Mutating a nanobody against a Cro/CI family regulator

The target is a Cro/CI family transcriptional regulator from Chloroflexota, or possibly one domain of it: MMAYWRVREIAEPERWSARKLAQASGLAYNTVWLIWTGKAKRADLETLEAIARVLKVTPGELIGSGEGATTVQEA

The starting binder is a nanobody, numbered sequentially along its chain: QVQLVESGGGSVQAGGSLRLSCAASGSISSIRVMGWFRQAPGKEREGVAALRVLSRATYYANSVKGRFTVSLDNAKNTVYLQMNSLKPEDTALYYCAAAEEIPNYRISDEEYDYWGQGTQVTVSA

This is the structural model for those sequences.
Amino acid sequence: MMAYWRVREIAEPERWSARKLAQASGLAYNTVWLIWTGKAKRADLETLEAIARVLKVTPGELIGSGEGATTVQEA
Amino acid sequence: QVQLVESGGGSVQAGGSLRLSCAASGSISSIRVMGWFRQAPGKEREGVAALRVLSRATYYANSVKGRFTVSLDNAKNTVYLQMNSLKPEDTALYYCAAAEEIPNYRISDEEYDYWGQGTQVTVSA
Repeated sequence: MMAYWRVREIAEPERWSARKLAQASGLAYNTVWLIWTGKAKRADLETLEAIARVLKVTPGELIGSGEGATTVQEA
Repeated sequence: QVQLVESGGGSVQAGGSLRLSCAASGSISSIRVMGWFRQAPGKEREGVAALRVLSRATYYANSVKGRFTVSLDNAKNTVYLQMNSLKPEDTALYYCAAAEEIPNYRISDEEYDYWGQGTQVTVSA
């Protein structure tokens, strides 16, 4: 079982990019890029809240678990 | 300027199914979310389901989750509400609504810009 990032999955269909998301959330580009690509190993709660506020989701929705890393992106 | 026209309401026995349709026309390229609301006599209007137009992400009120399905046909600019396992408590006037900005609340009526006239759904015991 492994937690994984759902930020790209949520954001990209709504026409976000990692750079635009970083700008809108007030976060450093590299911070968002590591989350976007699924490489980030940790993130502050403030980082999750900033991204969630921009995407209009809850912070918990940004993280998946128990479902595996090979989920097909769906509409 | 967006016009919304609902159809598909009617009467059905408990346990039955209905499908509501909402055809959108006008300046629809600006619409980011479409949703369904309902108002039963003597009650406040409540959100039922919503769908984000671009991602197709959907949201449901807990009282209808698992029984109702919202979907979008882009070719017809029409959103549907498939209602299964209907209960008498589902009896209400159902409204289609659309918003130009994704609401801060998933199914909050005060953040929706355009509204249809409503279609009656009646579920008898």

Every structure and change in binding described here comes from a model's prediction for each variant, and none is measured.

Problem: The model cannot settle on a position for the starting nanobody, so Leu54 in its CDR2 loop and Ile102 in its CDR3 loop have no known partners. What do Leu54Val and Ile102Thr do?

Solution: Predicted binding is weaker, and the starting design remains the running best. The mutant has no reliable placement either, so contacts cannot explain the loss.

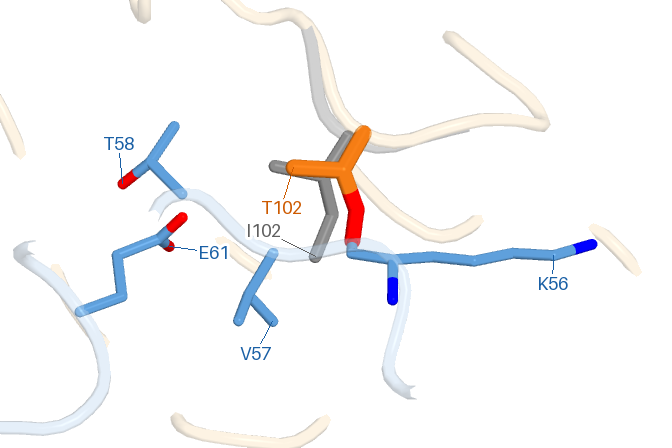
Ile102Thr near target Lys56, Val57, Thr58 and Glu61, with the old side chain gray, the new one orange and target residues blue. In every panel, a dashed line is a polar contact in that particular model; the text goes by what most predictions agree on, which may be fewer bonds.

Problem: The binder's Arg52 in CDR2 and Arg106 in CDR3 also lack known partners. What follows from Arg52Trp with Arg106His?

Solution: The result is a predicted loss, so both arginines stay. Two positive charges give way to rings, but with the complex still uncertain, the cause is unclear.

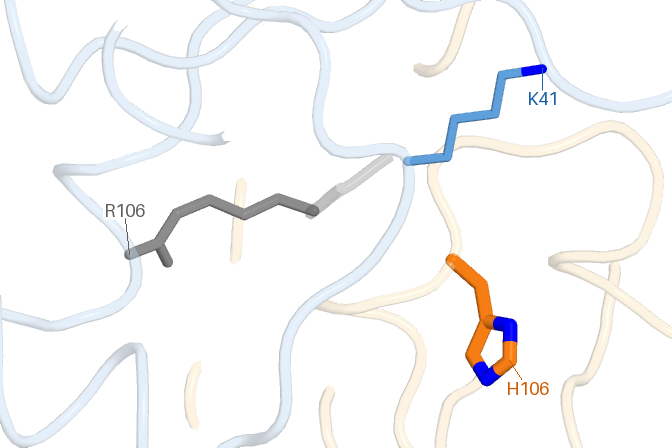
Arg106His beside target Lys41.

Problem: Ala57 and Tyr59 lie in the binder's CDR2, again with no contacts to go on. How does the design respond to Ala57Leu and Tyr59Lys?

Solution: Predicted binding is improved, and this mutant becomes the running best. The nanobody now has a defined position, with its Lys59 forming a salt bridge to target Glu61 and its Leu57 grazing target Arg6, Ile10 and Val57. A complementary charge and a larger hydrophobic side chain could both help, though this mutant cannot separate their effects.

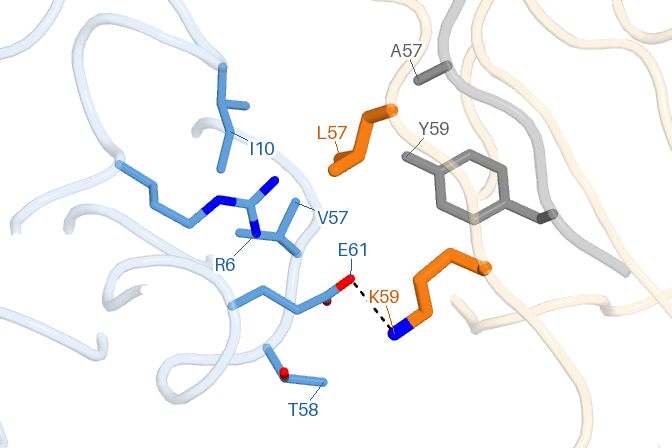
Tyr59Lys and Ala57Leu with target Arg6, Ile10, Val57 and Glu61.

Problem: In the running best, binder Leu54 rests against target Glu14, while binder Ile102 lies against target Lys56 and makes a backbone hydrogen bond to it. What happens with Leu54Glu and Ile102Val?

Solution: Predicted affinity is lower, and neither mutation is kept. Glu54 still touches Glu14 and adds a salt bridge to target Arg15, while Val102 preserves both contacts with Lys56. Placing one carboxylate beside another may cost more than the salt bridge returns, or the shorter valine may bury less surface.

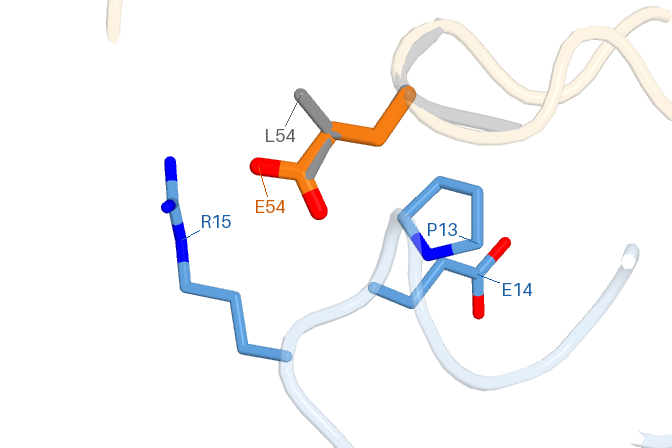
Leu54Glu with target Pro13, Glu14 and Arg15.

Problem: Ser55 in the binder's CDR2 touches and hydrogen-bonds to target Glu14, and Pro103 in CDR3 brushes target Lys56. What is the effect of Ser55Met with Pro103Glu?

Solution: The mutant is far less likely to bind, by the model, and is dropped. It has no dependable position on the target. Methionine lacks serine's hydrogen-bonding hydroxyl, and removing proline may loosen CDR3, so either could be responsible.

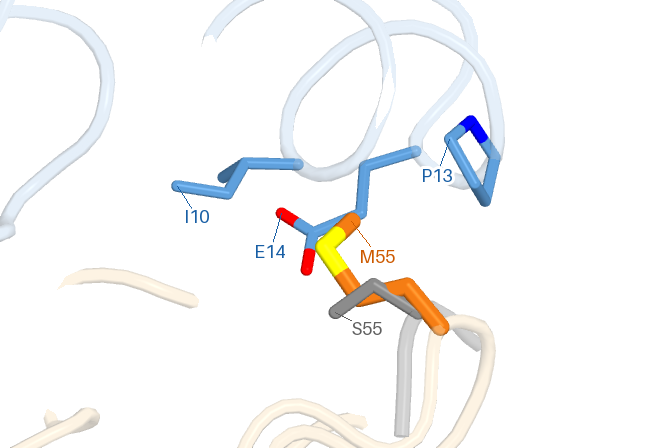
Ser55Met with target Ile10, Pro13 and Glu14.

Problem: Binder Leu57 makes only light contact with target Arg6, Ile10 and Val57. What does Leu57Thr do by itself?

Solution: It brings a large predicted loss, so leucine stays. The model can no longer place the nanobody with confidence. Threonine is shorter and more polar, and probably covers the target's hydrophobic Ile10 and Val57 less well. A residue can matter much more than its light contacts suggest.

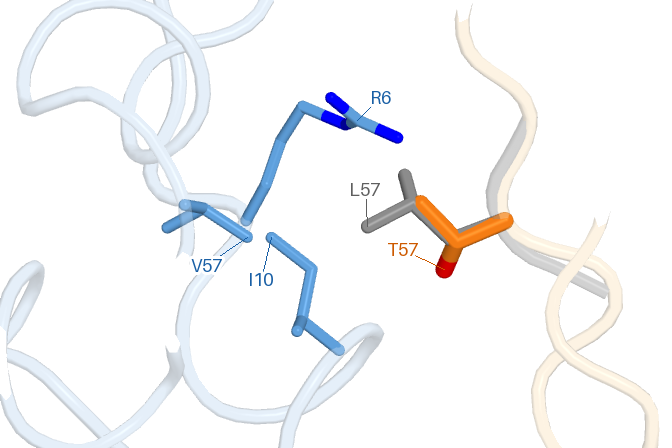
Leu57Thr with target Arg6, Ile10 and Val57.

Problem: Binder Ser55 hydrogen-bonds to target Glu14, and Asn104 in CDR3 just reaches target Lys56. How do Ser55Arg and Asn104Tyr fare?

Solution: Predicted binding is much weaker, and the running best stands. No clear binding arrangement survives. Both replacements are considerably larger, so crowding is a plausible cause at either site.

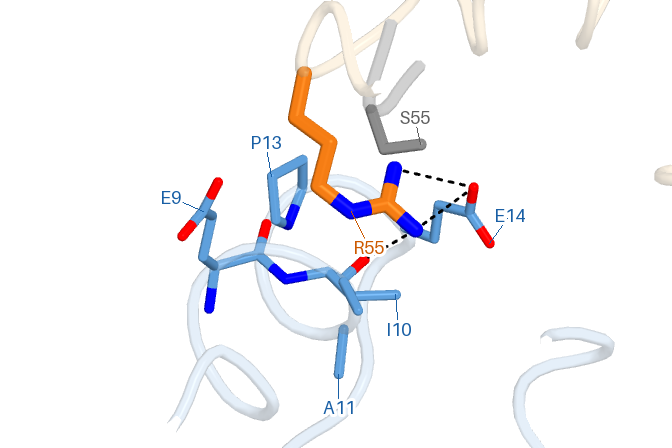
Ser55Arg with target Glu9, Ile10, Pro13 and Glu14.

Problem: Binder Arg52 forms a salt bridge with target Glu14 and hydrogen-bonds to the backbone of target Leu55 and Lys56. Binder Pro103 grazes that same lysine. What comes of Arg52His with Pro103Arg?

Solution: Predicted affinity is far lower, and the pair is discarded. The nanobody's placement becomes uncertain. Histidine, shorter and mostly neutral, probably cannot link two parts of the target as arginine's guanidinium group does, although losing the proline may contribute too.

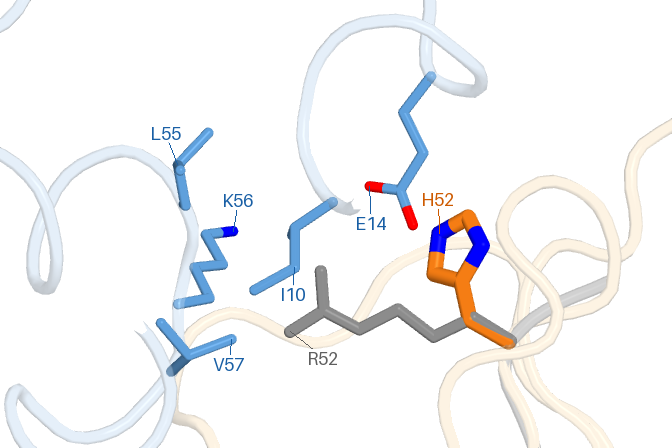
Arg52His with target Glu14, Leu55 and Lys56.

Problem: Binder Leu54 leans on target Glu14. What does Leu54Thr change?

Solution: Predicted binding is reduced, and leucine is retained. The mutant's contacts cannot be read reliably. A likely explanation is that leucine covers the nonpolar part of the glutamate side chain, which a short, polar threonine does less well.

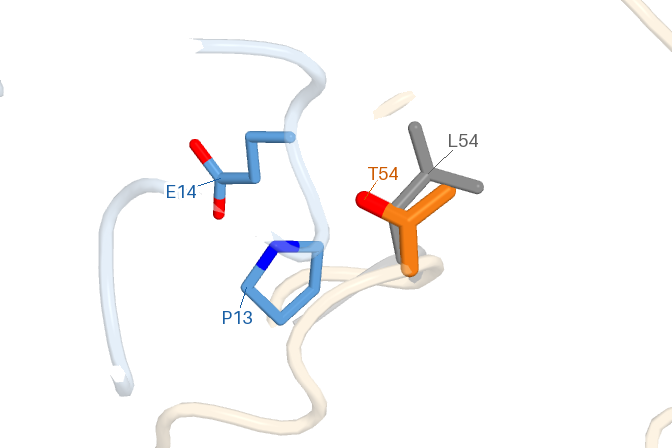
Leu54Thr with target Pro13 and Glu14.

Problem: The binder's Leu54 touches target Glu14, and its Leu57 skims target Arg6, Ile10 and Val57. What if Leu54Thr is combined with Leu57Val?

Solution: This mutant is less likely to bind than the running best, by the model, so both leucines remain. It finds no settled position. Since Leu54Thr alone already gives a predicted loss, the result says little about valine at binder position 57.

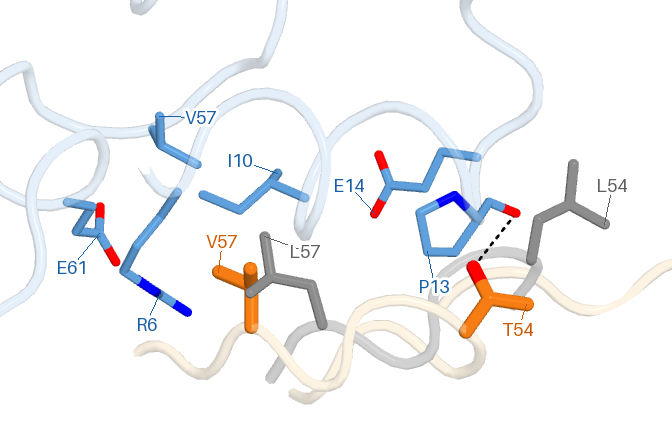
Leu57Val and Leu54Thr with target Arg6, Ile10, Pro13, Glu14 and Val57.

Problem: With binder Leu54 still against target Glu14, how does Leu54Phe compare?

Solution: Predicted binding is essentially unchanged, and the running best keeps leucine. The phenylalanine rests on target Pro13 instead, apparently trading one contact for another of similar worth. Taken with the threonine result, this suggests that the position suits a sizeable hydrophobic side chain.

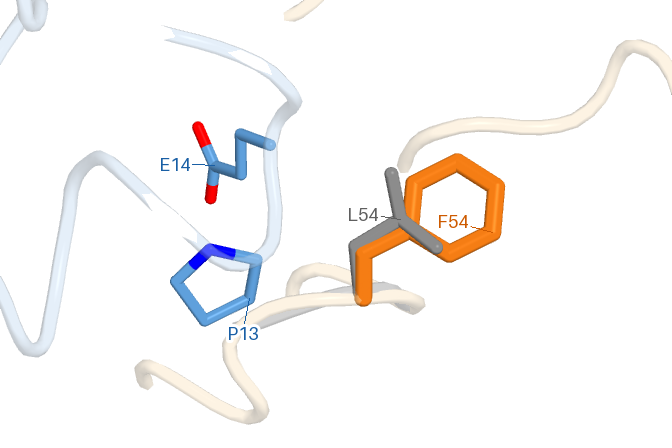
Leu54Phe with target Pro13 and Glu14.

Problem: Binder Ser55 sits against target Glu14 and shares a hydrogen bond with it. What does Ser55Asn do?

Solution: Predicted affinity is higher, making this the running best. Asn55 keeps both interactions with Glu14, adds a hydrogen bond to the backbone of target Ile10, and touches target Pro13. Its amide reaches a little farther than a hydroxyl and can donate two hydrogen bonds, which probably lets it engage both partners with little extra bulk.

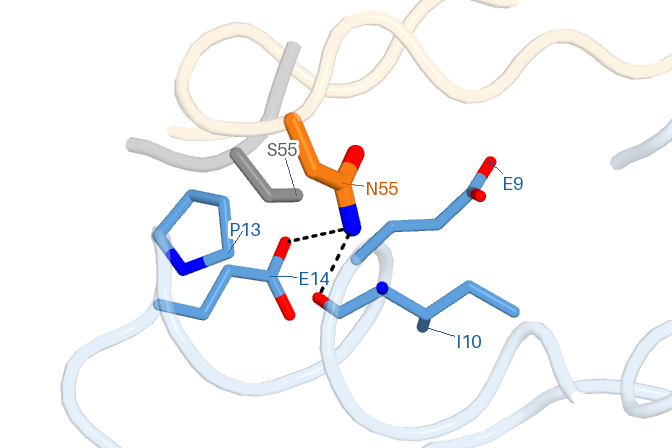
Ser55Asn with target Ile10, Pro13 and Glu14.

Problem: Binder Asn55 now contacts target Ile10, Pro13 and Glu14, while Tyr105 in CDR3 lies against target Val57 and Thr58. What happens with Asn55Glu and Tyr105His?

Solution: Predicted binding is sharply reduced, and neither mutation carries forward. The model loses confidence in the complex. A charged glutamate cannot donate asparagine's hydrogen bonds and may repel Glu14, while histidine offers less packing surface than tyrosine.

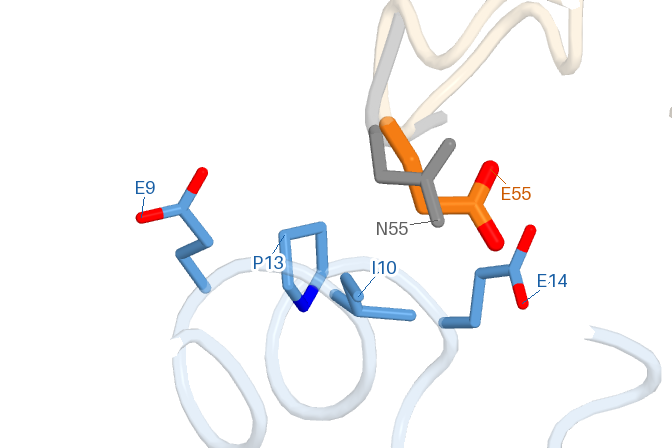
Asn55Glu with target Glu9, Ile10, Pro13 and Glu14.

Problem: Thr58 in the binder's CDR2 has glancing contacts with target Glu61, Gln73 and Glu74. What is the effect of Thr58Ala?

Solution: Predicted affinity is about the same, and the mutation is not adopted. Alanine makes only faint contact with target Val72. The threonine's hydroxyl seems to contribute little here.

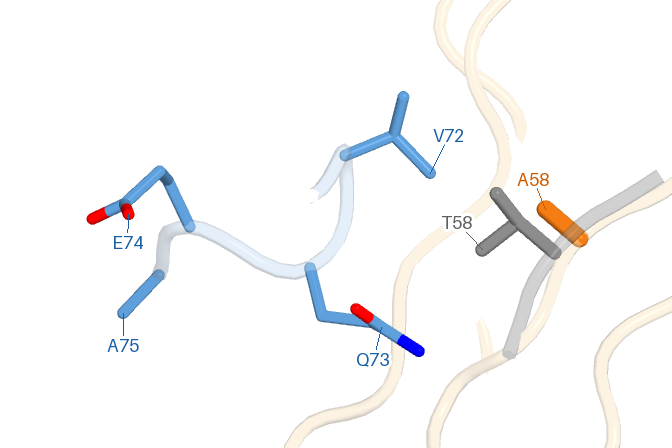
Thr58Ala with target Val72, Gln73, Glu74 and Ala75.

Problem: Binder Asn55 hydrogen-bonds to target Ile10 and Glu14, and binder Leu57 lightly touches target Arg6, Ile10, Val57 and Glu61. What follows from Asn55Gly with Leu57Thr?

Solution: A large predicted loss leaves the running best in place. The mutant has no trustworthy fit to the target. Glycine removes the hydrogen-bonding amide, but Leu57Thr is very costly alone in the earlier design, so glycine's share is unknown.

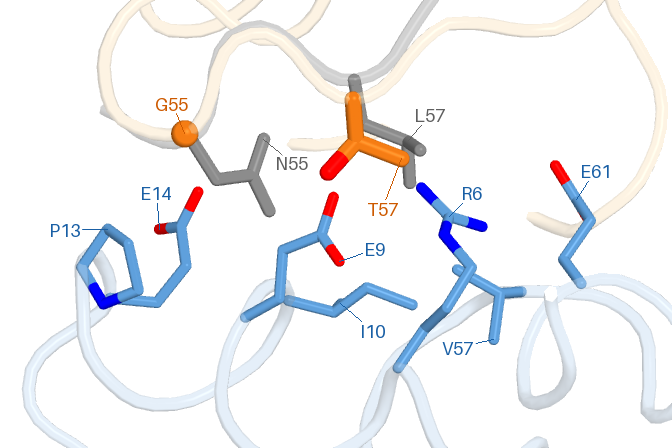
Asn55Gly and Leu57Thr with target Arg6, Ile10, Pro13, Glu14 and Val57.

Problem: Binder Ile102 meets target Lys56 through packing and a backbone hydrogen bond. How does Ile102His fare?

Solution: Predicted binding is weaker, so isoleucine stays. Histidine still touches Lys56 and gains a hydrogen bond to target Glu14, but the backbone bond disappears. The exchange seems unfavorable, perhaps because isoleucine fits better along the lysine's hydrocarbon stem and holds the loop in position.

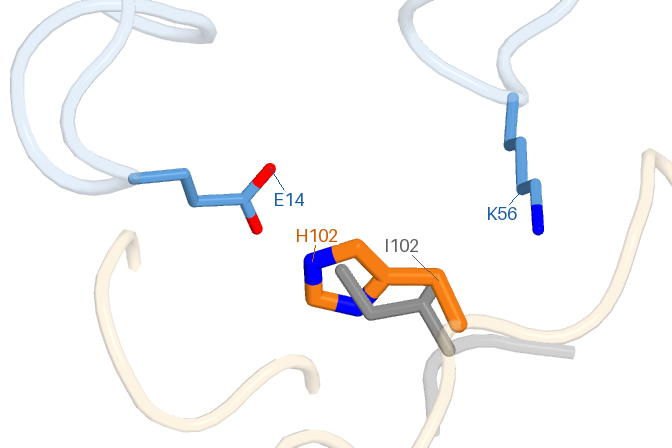
Ile102His with target Glu14 and Lys56.

Problem: Binder Arg52 links target Glu14 to the backbone of target Leu55 and Lys56, and binder Asn55 engages target Ile10, Pro13 and Glu14. What do Arg52Tyr and Asn55Tyr do together?

Solution: By the model, the mutant is much less likely to bind, and it is set aside. Its position on the target is unresolved. Two bulky, neutral rings probably disrupt the polar network around Glu14, though their separate costs cannot be told apart.

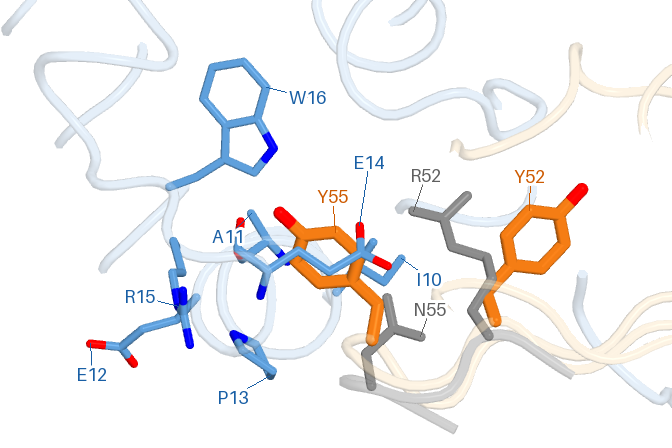
Asn55Tyr and Arg52Tyr with target Ile10, Pro13, Glu14 and Arg15.

Problem: Ile107 and Glu110 in the binder's CDR3 make no consistent contact with the target. What comes of Ile107Tyr with Glu110Ser?

Solution: The pair gives a predicted gain and joins the running best. Neither new residue has a lasting partner on the target, and binder Tyr105 even loses its packing against target Val57 and Thr58, so the contacts do not explain the gain. A change in loop shape or the removal of a negative charge might be involved.

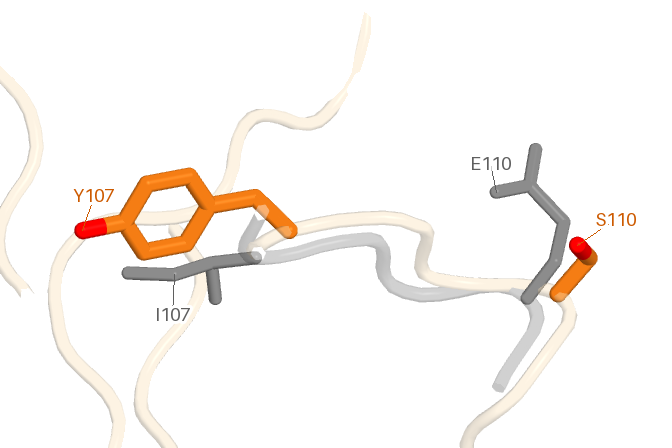
Ile107Tyr and Glu110Ser, with no target residue near enough to show.

Problem: Arg32 in the binder's CDR1 has no regular target partner, and binder Leu57 now brushes target Arg6, Val57 and Glu61. How does the design respond to Arg32Asn and Leu57Phe?

Solution: Predicted affinity is much lower, and both mutations are rejected. The model gives no firm placement. Phenylalanine may be too bulky for a position already sensitive to change, but an indirect role for Arg32 cannot be excluded.

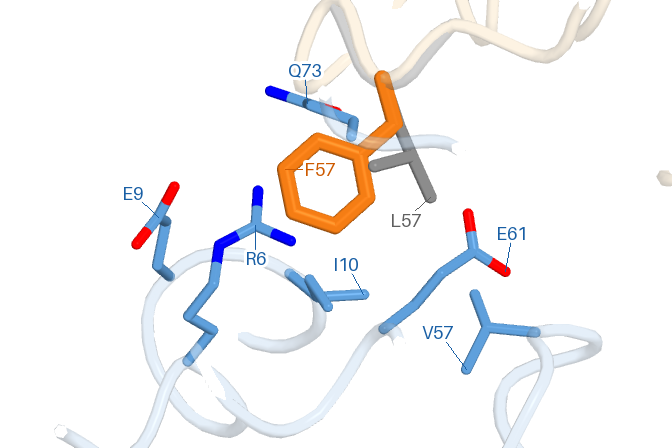
Leu57Phe with target Arg6, Ile10, Val57 and Glu61.

The best design overall carries Ser55Asn, Ala57Leu, Tyr59Lys, Ile107Tyr and Glu110Ser. Its predicted binding is far stronger than that of the starting nanobody, and its interface is modelled with moderate confidence.

Its sequence is: QVQLVESGGGSVQAGGSLRLSCAASGSISSIRVMGWFRQAPGKEREGVAALRVLNRLTKYANSVKGRFTVSLDNAKNTVYLQMNSLKPEDTALYYCAAAEEIPNYRYSDSEYDYWGQGTQVTVSA

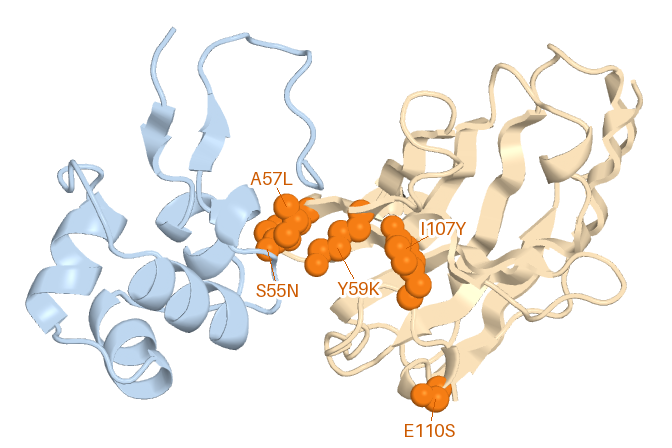
The final complex, with the target pale blue, the binder pale orange and side chains that differ from the start as orange spheres.

The predictions favor a binder that holds target Glu14 and Lys56 through its positions 52, 54, 55 and 102. Arginine at 52 pairs with Glu14 and reaches the backbone of target Leu55 and Lys56. Position 54 suits a large hydrophobic residue, either leucine or phenylalanine. Position 55 favors a compact hydrogen-bond donor, with asparagine ahead of serine, and isoleucine at 102 supplies packing and a backbone hydrogen bond at Lys56.

Around that core, the predictions favor leucine at binder position 57, despite its light contacts. Binder Lys59 arrives with it but is never tested alone, and its salt bridge to target Glu61 is not among the final design's main contacts. The binder's Tyr107 and Ser110 are favored as a pair, for unclear reasons.

The clearest things to avoid in the binder, by the model, are threonine at 54 or 57 and histidine at 102, each unfavorable on its own. Replacing Arg52, shortening Ile102, putting glutamate at 54 or phenylalanine at 57, and placing a bulky or acidic residue at 55 also look unfavorable, though that evidence comes only from paired mutations.